# Substitutions in a nanobody against a DUF6970 protein

The target is a DUF6970 domain-containing protein from Bacteroidota.

Target sequence: MAALPKCIKNKIDSFKLKEAHERPQKVTEFTYNGKKVYYITMPCCDFYNEVYDENCNYLGAPDGGFTGKGDGKLPDFAKLATNEKVVWQPSK

Starting nanobody, numbered sequentially rather than by an antibody scheme: EVQLVESGGGLVQAGGSLRLSCAASGSISSAESVGWYRQAPGKQRVVVASIISDGETYYSNSVKGRFTISRDNAKNTVYLQMNSLKPEDTAVYYCWLRKSALVKYWGQGTQVTVSS

Co-folded model of the target and the binder:
Amino acid sequence: MAALPKCIKNKIDSFKLKEAHERPQKVTEFTYNGKKVYYITMPCCDFYNEVYDENCNYLGAPDGGFTGKGDGKLPDFAKLATNEKVVWQPSK
Amino acid sequence: EVQLVESGGGLVQAGGSLRLSCAASGSISSAESVGWYRQAPGKQRVVVASIISDGETYYSNSVKGRFTISRDNAKNTVYLQMNSLKPEDTAVYYCWLRKSALVKYWGQGTQVTVSS
Repeated sequence: MAALPKCIKNKIDSFKLKEAHERPQKVTEFTYNGKKVYYITMPCCDFYNEVYDENCNYLGAPDGGFTGKGDGKLPDFAKLATNEKVVWQPSK
Repeated sequence: EVQLVESGGGLVQAGGSLRLSCAASGSISSAESVGWYRQAPGKQRVVVASIISDGETYYSNSVKGRFTISRDNAKNTVYLQMNSLKPEDTAVYYCWLRKSALVKYWGQGTQVTVSS
């Protein structure tokens, strides 16, 4: 497997410090607009499912949040994102 | 493709209870999450409750303590027990299922009306 960007690995390492209701559930790598991006699945409700590039710049949230429609910055993510690869999940 | 069919909606007086059901045509135990959204008249559809794959449940602040989400994996059915209903809970309630980041399914909705 390709190594994760250091900033993404650091972000993942910080998940255990969050309270249970806001703790990310999965990180998925996609190819989007020719670049690798990282989608963070949140458990529910108040939290966007955020997408970051390989330098941890925030790109937007294609879904999640109260409406489930994200923040509107990535309306084409579901259509254009490819090469889905789960790169992190919590131990059970 | 997963089809979702809601039932159990209706008219109820404030303080009453209803139980919604959502029958799925496919496995709910392997989904990333399943849950309920609602859309009140003239408002956007918003999340009510969800169950993630490990069985943990989550609720919006407006329904915590009053609503309970549950599932029966053998029957591929999701439930929403709604207690202490308020007029503000009046909405069309939609079942939804998230199979993966890119794959989501929605039911057609069931009307819940809470009269004062």

All structures and binding effects here are computed predictions, not experimental measurements.

## 1. E32D

E32D is predicted to make the nanobody a tighter binder than the starting design. In the binder's CDR1, E32 lies against target strand residue K26 and forms a salt bridge with it. Aspartate, one methylene shorter, keeps the bridge but gives up the packing, and binder K104 also stops packing against target D63. These losses do not explain the gain, although a shorter acid may pay less to be held in place. The variant becomes the parent, the best design so far, on which further substitutions are made.

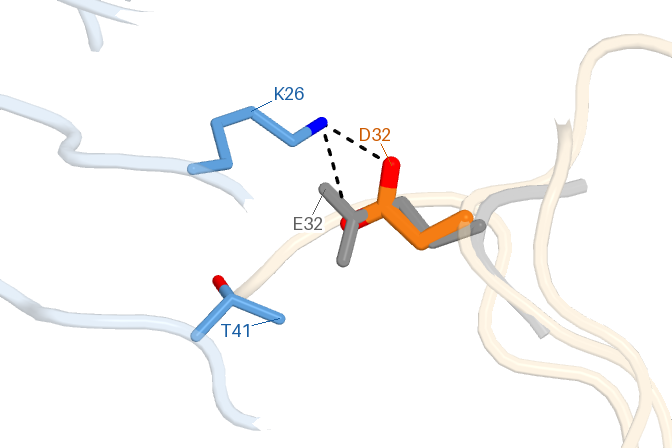
E32D, with the old side chain in gray, the new one in orange and target K26 and T41 in blue. The close-ups each come from a single predicted structure, whose polar contacts are dashed; the description keeps to bonds found in a majority of the models.

## 2. A31F

For A31F, the model expects binding to fall. Neither alanine nor phenylalanine at this CDR1 position makes a lasting contact with the target, so the contacts offer no explanation. A bulky ring might disturb the loop that presents the binder's neighbouring D32. The parent keeps A31.

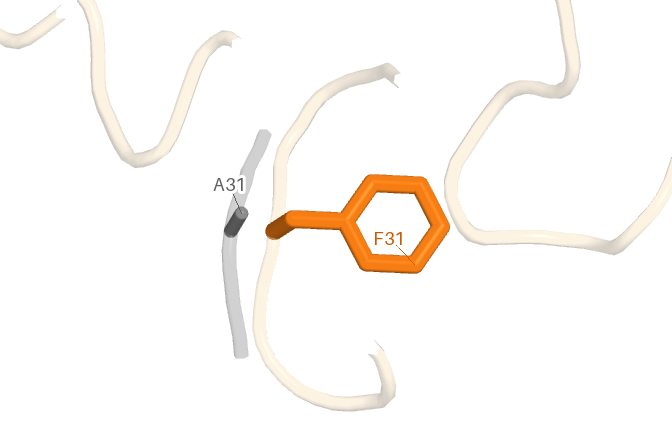
A31F, with no target residue near enough to draw.

## 3. D54N/Y59I/S100F

The D54N/Y59I/S100F variant shows much poorer predicted binding. In the parent, CDR2 residues D54 and Y59 only graze target Q25 and C45, respectively, and S100 in CDR3 grazes target E84. The substitutions remove a charge, trade a ring for a branched chain and replace a small hydroxyl group with a large nonpolar one. The variant cannot be placed reliably on the target, and no single change can be blamed. None is kept.

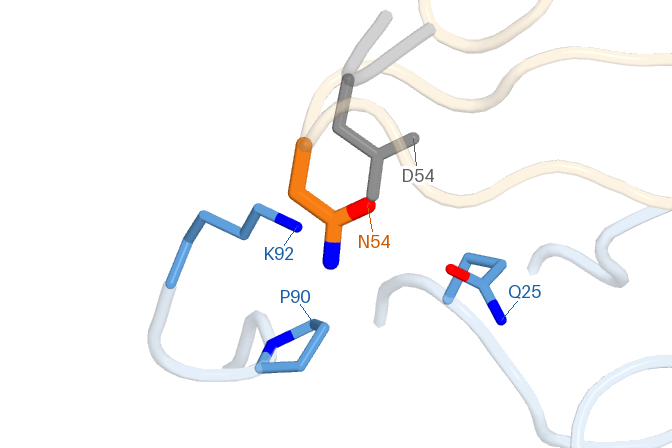
D54N near target Q25, P90 and K92.

## 4. I52N/E56D/A101V

With I52N/E56D/A101V, predicted binding deteriorates sharply relative to the parent. The binder's I52, in CDR2, rests against target Q25 and P43, while E56 has no regular partner. Its A101, in CDR3, meets the target's strand aromatics F30 and Y39. Asparagine could spoil nonpolar packing and valine adds bulk, but there is no dependable bound structure to distinguish their effects. The parent stays.

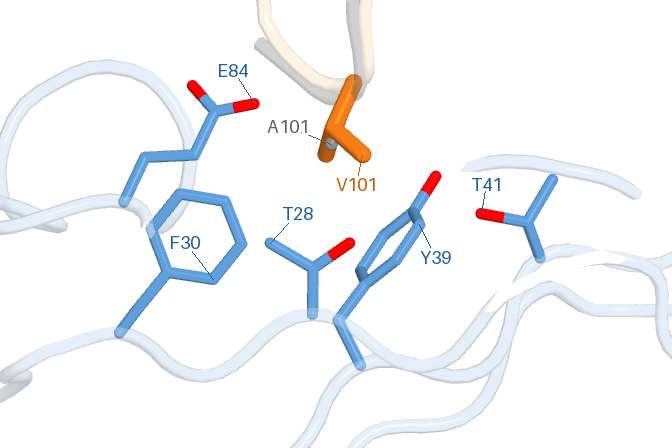
A101V among target T28, F30, Y39, T41 and E84.

## 5. D32E/I52N/A101V

D32E/I52N/A101V is expected to make the nanobody a far looser binder than the parent. It restores the longer acid opposite target K26 and again changes the side chains facing target P43 and F30. No clear binding arrangement emerges. Sharing I52N/A101V with variant 4 casts suspicion on that pair without separating its members, and the variant is dropped.

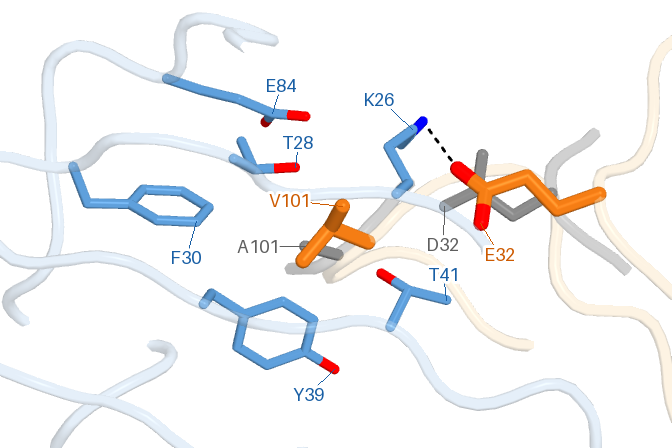
A101V and D32E, with target residues including K26, F30 and Y39.

## 6. S50N

For S50N, the model expects binding to rise. The binder's S50, in CDR2, hydrogen-bonds to the backbone of target P43. Asparagine preserves that bond and also packs against C44 in the same target loop. Its longer side chain probably fills more space while still satisfying the backbone's polar group. Elsewhere, binder K104 regains its packing against target D63. The parent now carries E32D/S50N.

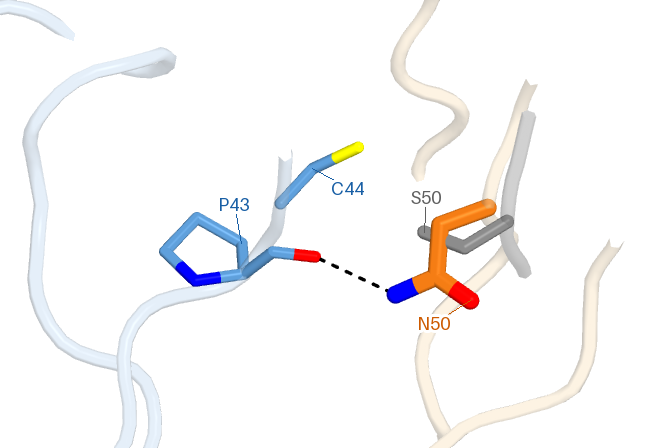
S50N beside target P43 and C44.

## 7. D32Y/A101V/V103L

The D32Y/A101V/V103L variant shows far poorer modelled binding. In this parent, D32 makes a backbone hydrogen bond to target Q25 as well as the salt bridge to target K26. Binder A101 touches target F30 and Y39, whereas V103, also in CDR3, has no persistent contact. Tyrosine cannot supply the negative charge, a plausible cost, but the changes come together and the variant's placement is uncertain. The parent is retained.

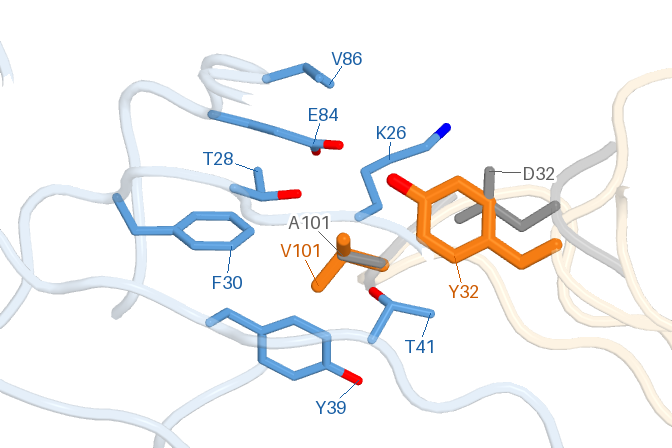
A101V and D32Y, with target residues including K26, F30, Y39 and V86.

## 8. Y58W/A101E/L102P

With Y58W/A101E/L102P, computed binding deteriorates greatly. The parent's Y58, in CDR2, lies against target loop residues H21, P43 and C44. Its A101 and L102, in CDR3, together cover target F30, Y39, F77 and A78. Tryptophan needs more room, glutamate brings charge to a largely nonpolar patch, and proline shortens the side chain's reach while restricting the backbone. Any of these could matter, as the variant has no trustworthy bound structure. It is set aside.

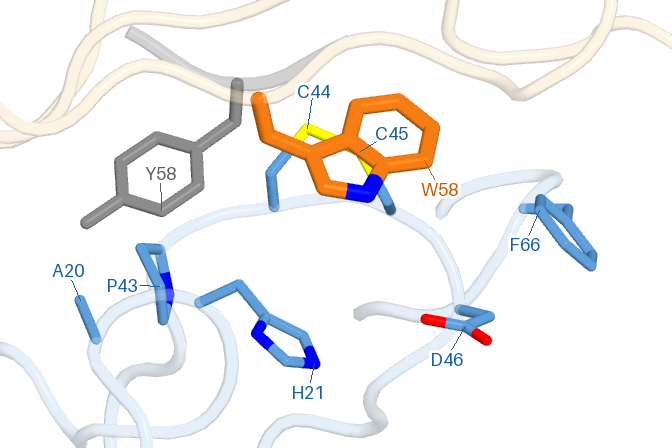
Y58W laid onto the earlier design's pose, near target H21, P43, C44, C45 and F66.

## 9. D32L/Y59V/R98L

D32L/Y59V/R98L is predicted to make the nanobody a much looser binder. In the parent, R98 of CDR3 hydrogen-bonds to target Y39 and pairs with target D63, D32 pairs with target K26, and Y59 merely brushes target C45. Leucine can sustain neither salt bridge. Lost charge pairing is therefore a reasonable inference, though the new contacts cannot be determined and no substitution is isolated. The parent is unchanged.

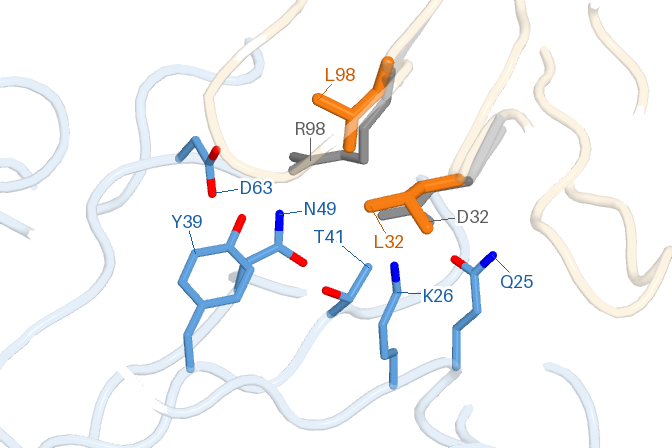
D32L and R98L laid onto the earlier design's pose, near target Q25, K26, Y39 and D63.

## 10. A101V

For A101V alone, the model expects binding to hold. Valine meets target F30 and Y39 just as alanine does, so the site seems to accept a slightly larger nonpolar group without rewarding it. The parent keeps A101.

This result shifts suspicion in variant 7 toward D32Y or V103L. It also points toward I52N in variants 4 and 5, although those had further changes and an earlier parent.

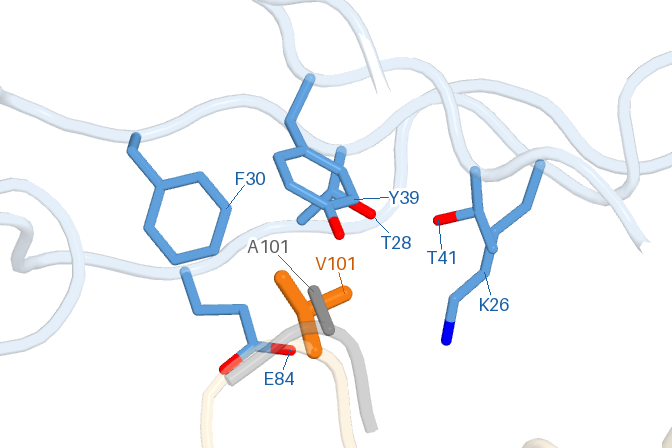
A101V with target K26, T28, F30, Y39, T41 and E84.

## 11. N50R/S53F/L102F

The N50R/S53F/L102F variant shows much poorer predicted binding. Binder R50 retains asparagine's contacts with target P43 and C44. In CDR2, S53 hardly reaches target Q25, whereas F53 lies against it and target Q89, P90 and K92. Binder F102 keeps leucine's partners and adds target Y39 and P62, while K104 loses its packing against target D63.

A broader interface is thus not necessarily a better one. Crowding by the larger side chains is possible, but the contacts do not establish the cause. The variant is discarded.

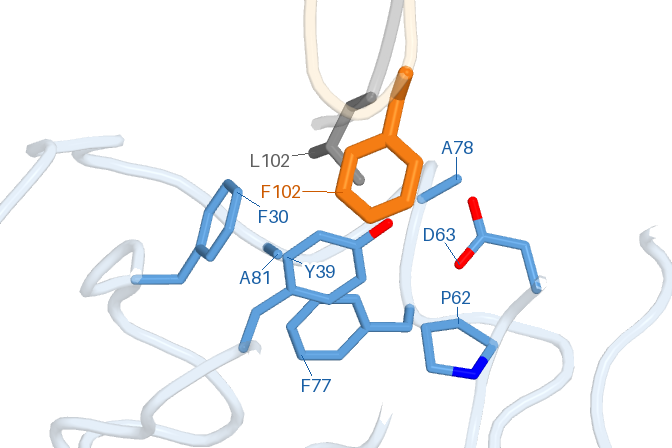
L102F among target F30, Y39, P62, D63, F77, A78 and A81.

## 12. S33G/Y59L/A101P

With S33G/Y59L/A101P, predicted binding improves on the parent. Binder position 33, in CDR1, has no stable target contact before or after, and L59 skims target C45 as tyrosine did. The visible difference is at binder position 101, where proline keeps target F30 and Y39 and also reaches target K26. Its compact ring suits aromatic surfaces and may stiffen CDR3 in a useful shape, but the gain belongs to the combination. All three substitutions join E32D/S50N in the parent.

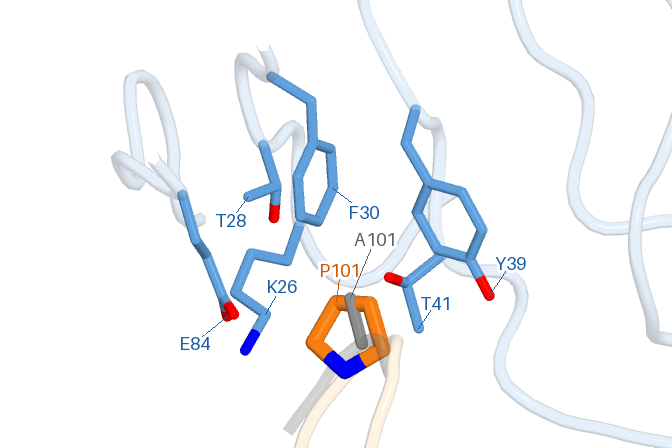
A101P beside target K26, T28, F30, Y39, T41 and E84.

## 13. Y58W

Y58W is expected to make the nanobody a looser binder than the parent. Tryptophan stays against target C44 but leaves H21 and P43 for C45 and F66. Binder N50 gains contact with target C45, while the binder's framework residue V46 loses target F66. The larger ring appears to settle differently, and its new partners may not repay those lost. Y58 stays.

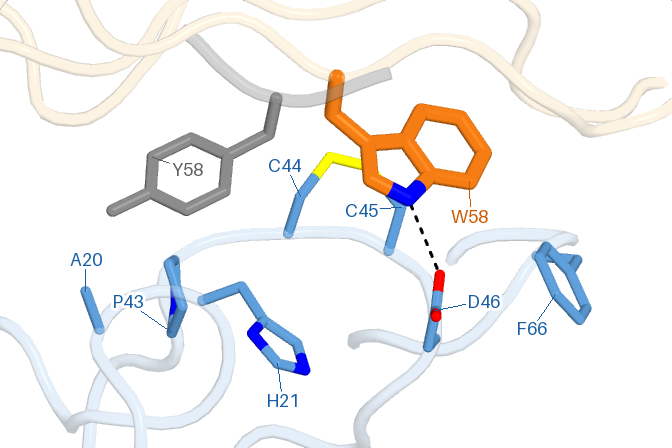
Y58W with target residues including H21, P43, C44, C45 and F66.

## 14. D32P

For D32P, the model expects binding to fall steeply, and it finds no convincing placement on the target. Proline removes the charge that pairs with target K26. It also constrains the main chain and lacks an amide hydrogen, which could disrupt the backbone bond to target Q25. This single substitution marks binder position 32 as sensitive, without separating charge from loop shape. The parent keeps D32.

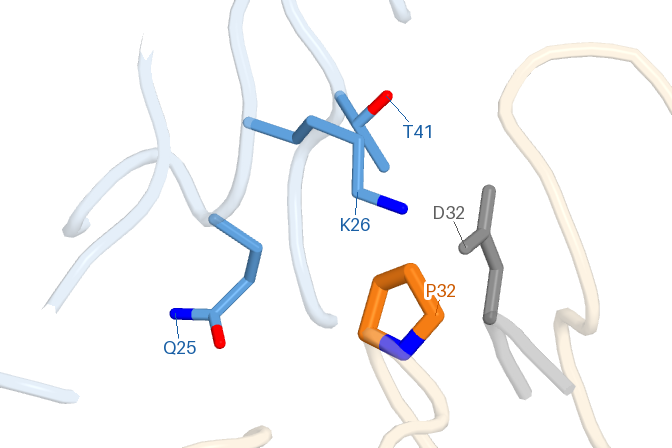
D32P near target Q25, K26 and T41.

## 15. Y58L

The Y58L variant shows poorer computed binding. Leucine touches target H21, P43 and C44, as tyrosine does, so the partners alone do not explain the decline. A flat ring may fit against histidine and proline more closely than a branched chain can. Taken with Y58W, this suggests that both shape and size matter, and tyrosine is retained.

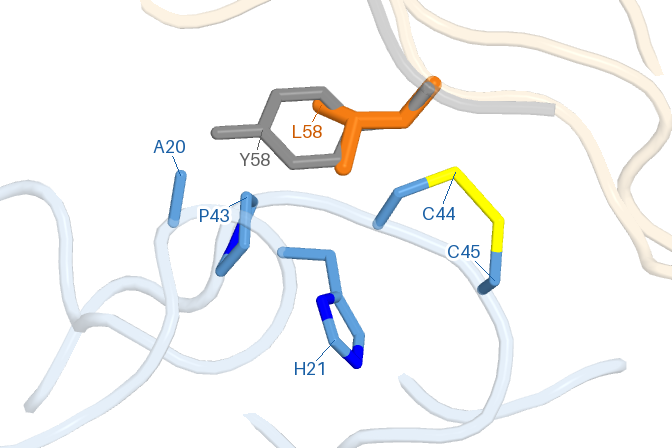
Y58L beside target A20, H21, P43, C44 and C45.

## 16. L59V

With L59V, predicted binding remains about the same as the parent's. Both side chains make only glancing contact with target C45, so shortening this CDR2 residue probably removes little from the interface. The parent keeps L59.

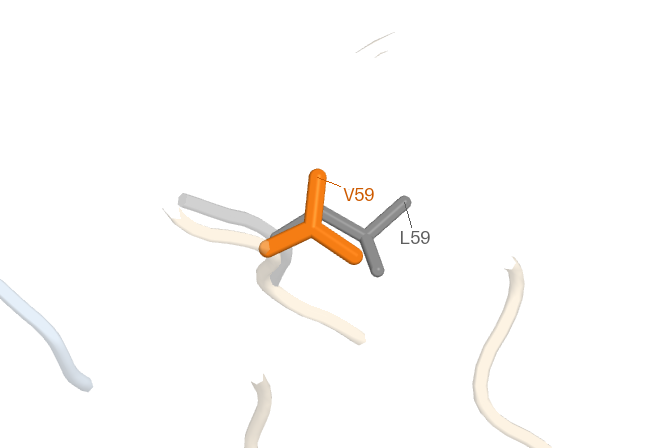
L59V, with no target residue close enough to be shown.

## The final design and what the target wants

The best design is variant 12, which carries E32D/S33G/S50N/Y59L/A101P. It is predicted to bind far better than the starting nanobody, with moderate confidence in the modelled interface.

Final sequence: EVQLVESGGGLVQAGGSLRLSCAASGSISSADGVGWYRQAPGKQRVVVANIISDGETYLSNSVKGRFTISRDNAKNTVYLQMNSLKPEDTAVYYCWLRKSPLVKYWGQGTQVTVSS

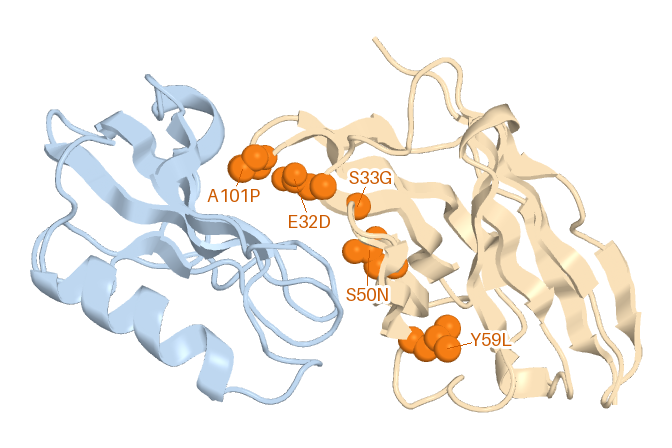
The final complex, with the target in pale blue, the binder in pale orange and the side chains that differ from the start as orange spheres.

The predictions favor opposite charges facing target K26 and D63. Binder position 32 does best with aspartate, while R98 and K104 pair with target D63, and R98 also hydrogen-bonds to target Y39. Neither basic residue is changed alone, so their case rests mainly on the modelled contacts.

The target's strand residues F30 and Y39 and helix residues F77 and A78 appear to want nonpolar partners. Alanine, valine and proline all fit at binder position 101, with proline in the best combination and leucine beside it at 102.

Around target P43 and C44, the predictions favor a hydrogen-bonding asparagine at binder position 50, tyrosine at 58 and probably the nonpolar isoleucine at 52. The binder's framework, never varied here, completes the interface: Q44 meets target T67, V46 meets target F66, and V47 lies against target C45 and F66, sharing a backbone hydrogen bond with the latter.

The predictions argue against binder F31, P32, W58 and L58. Less directly, the combined substitutions warn against removing the paired charges, putting polar groups on nonpolar contacts, or enlarging several side chains at once, even when they touch more of the target.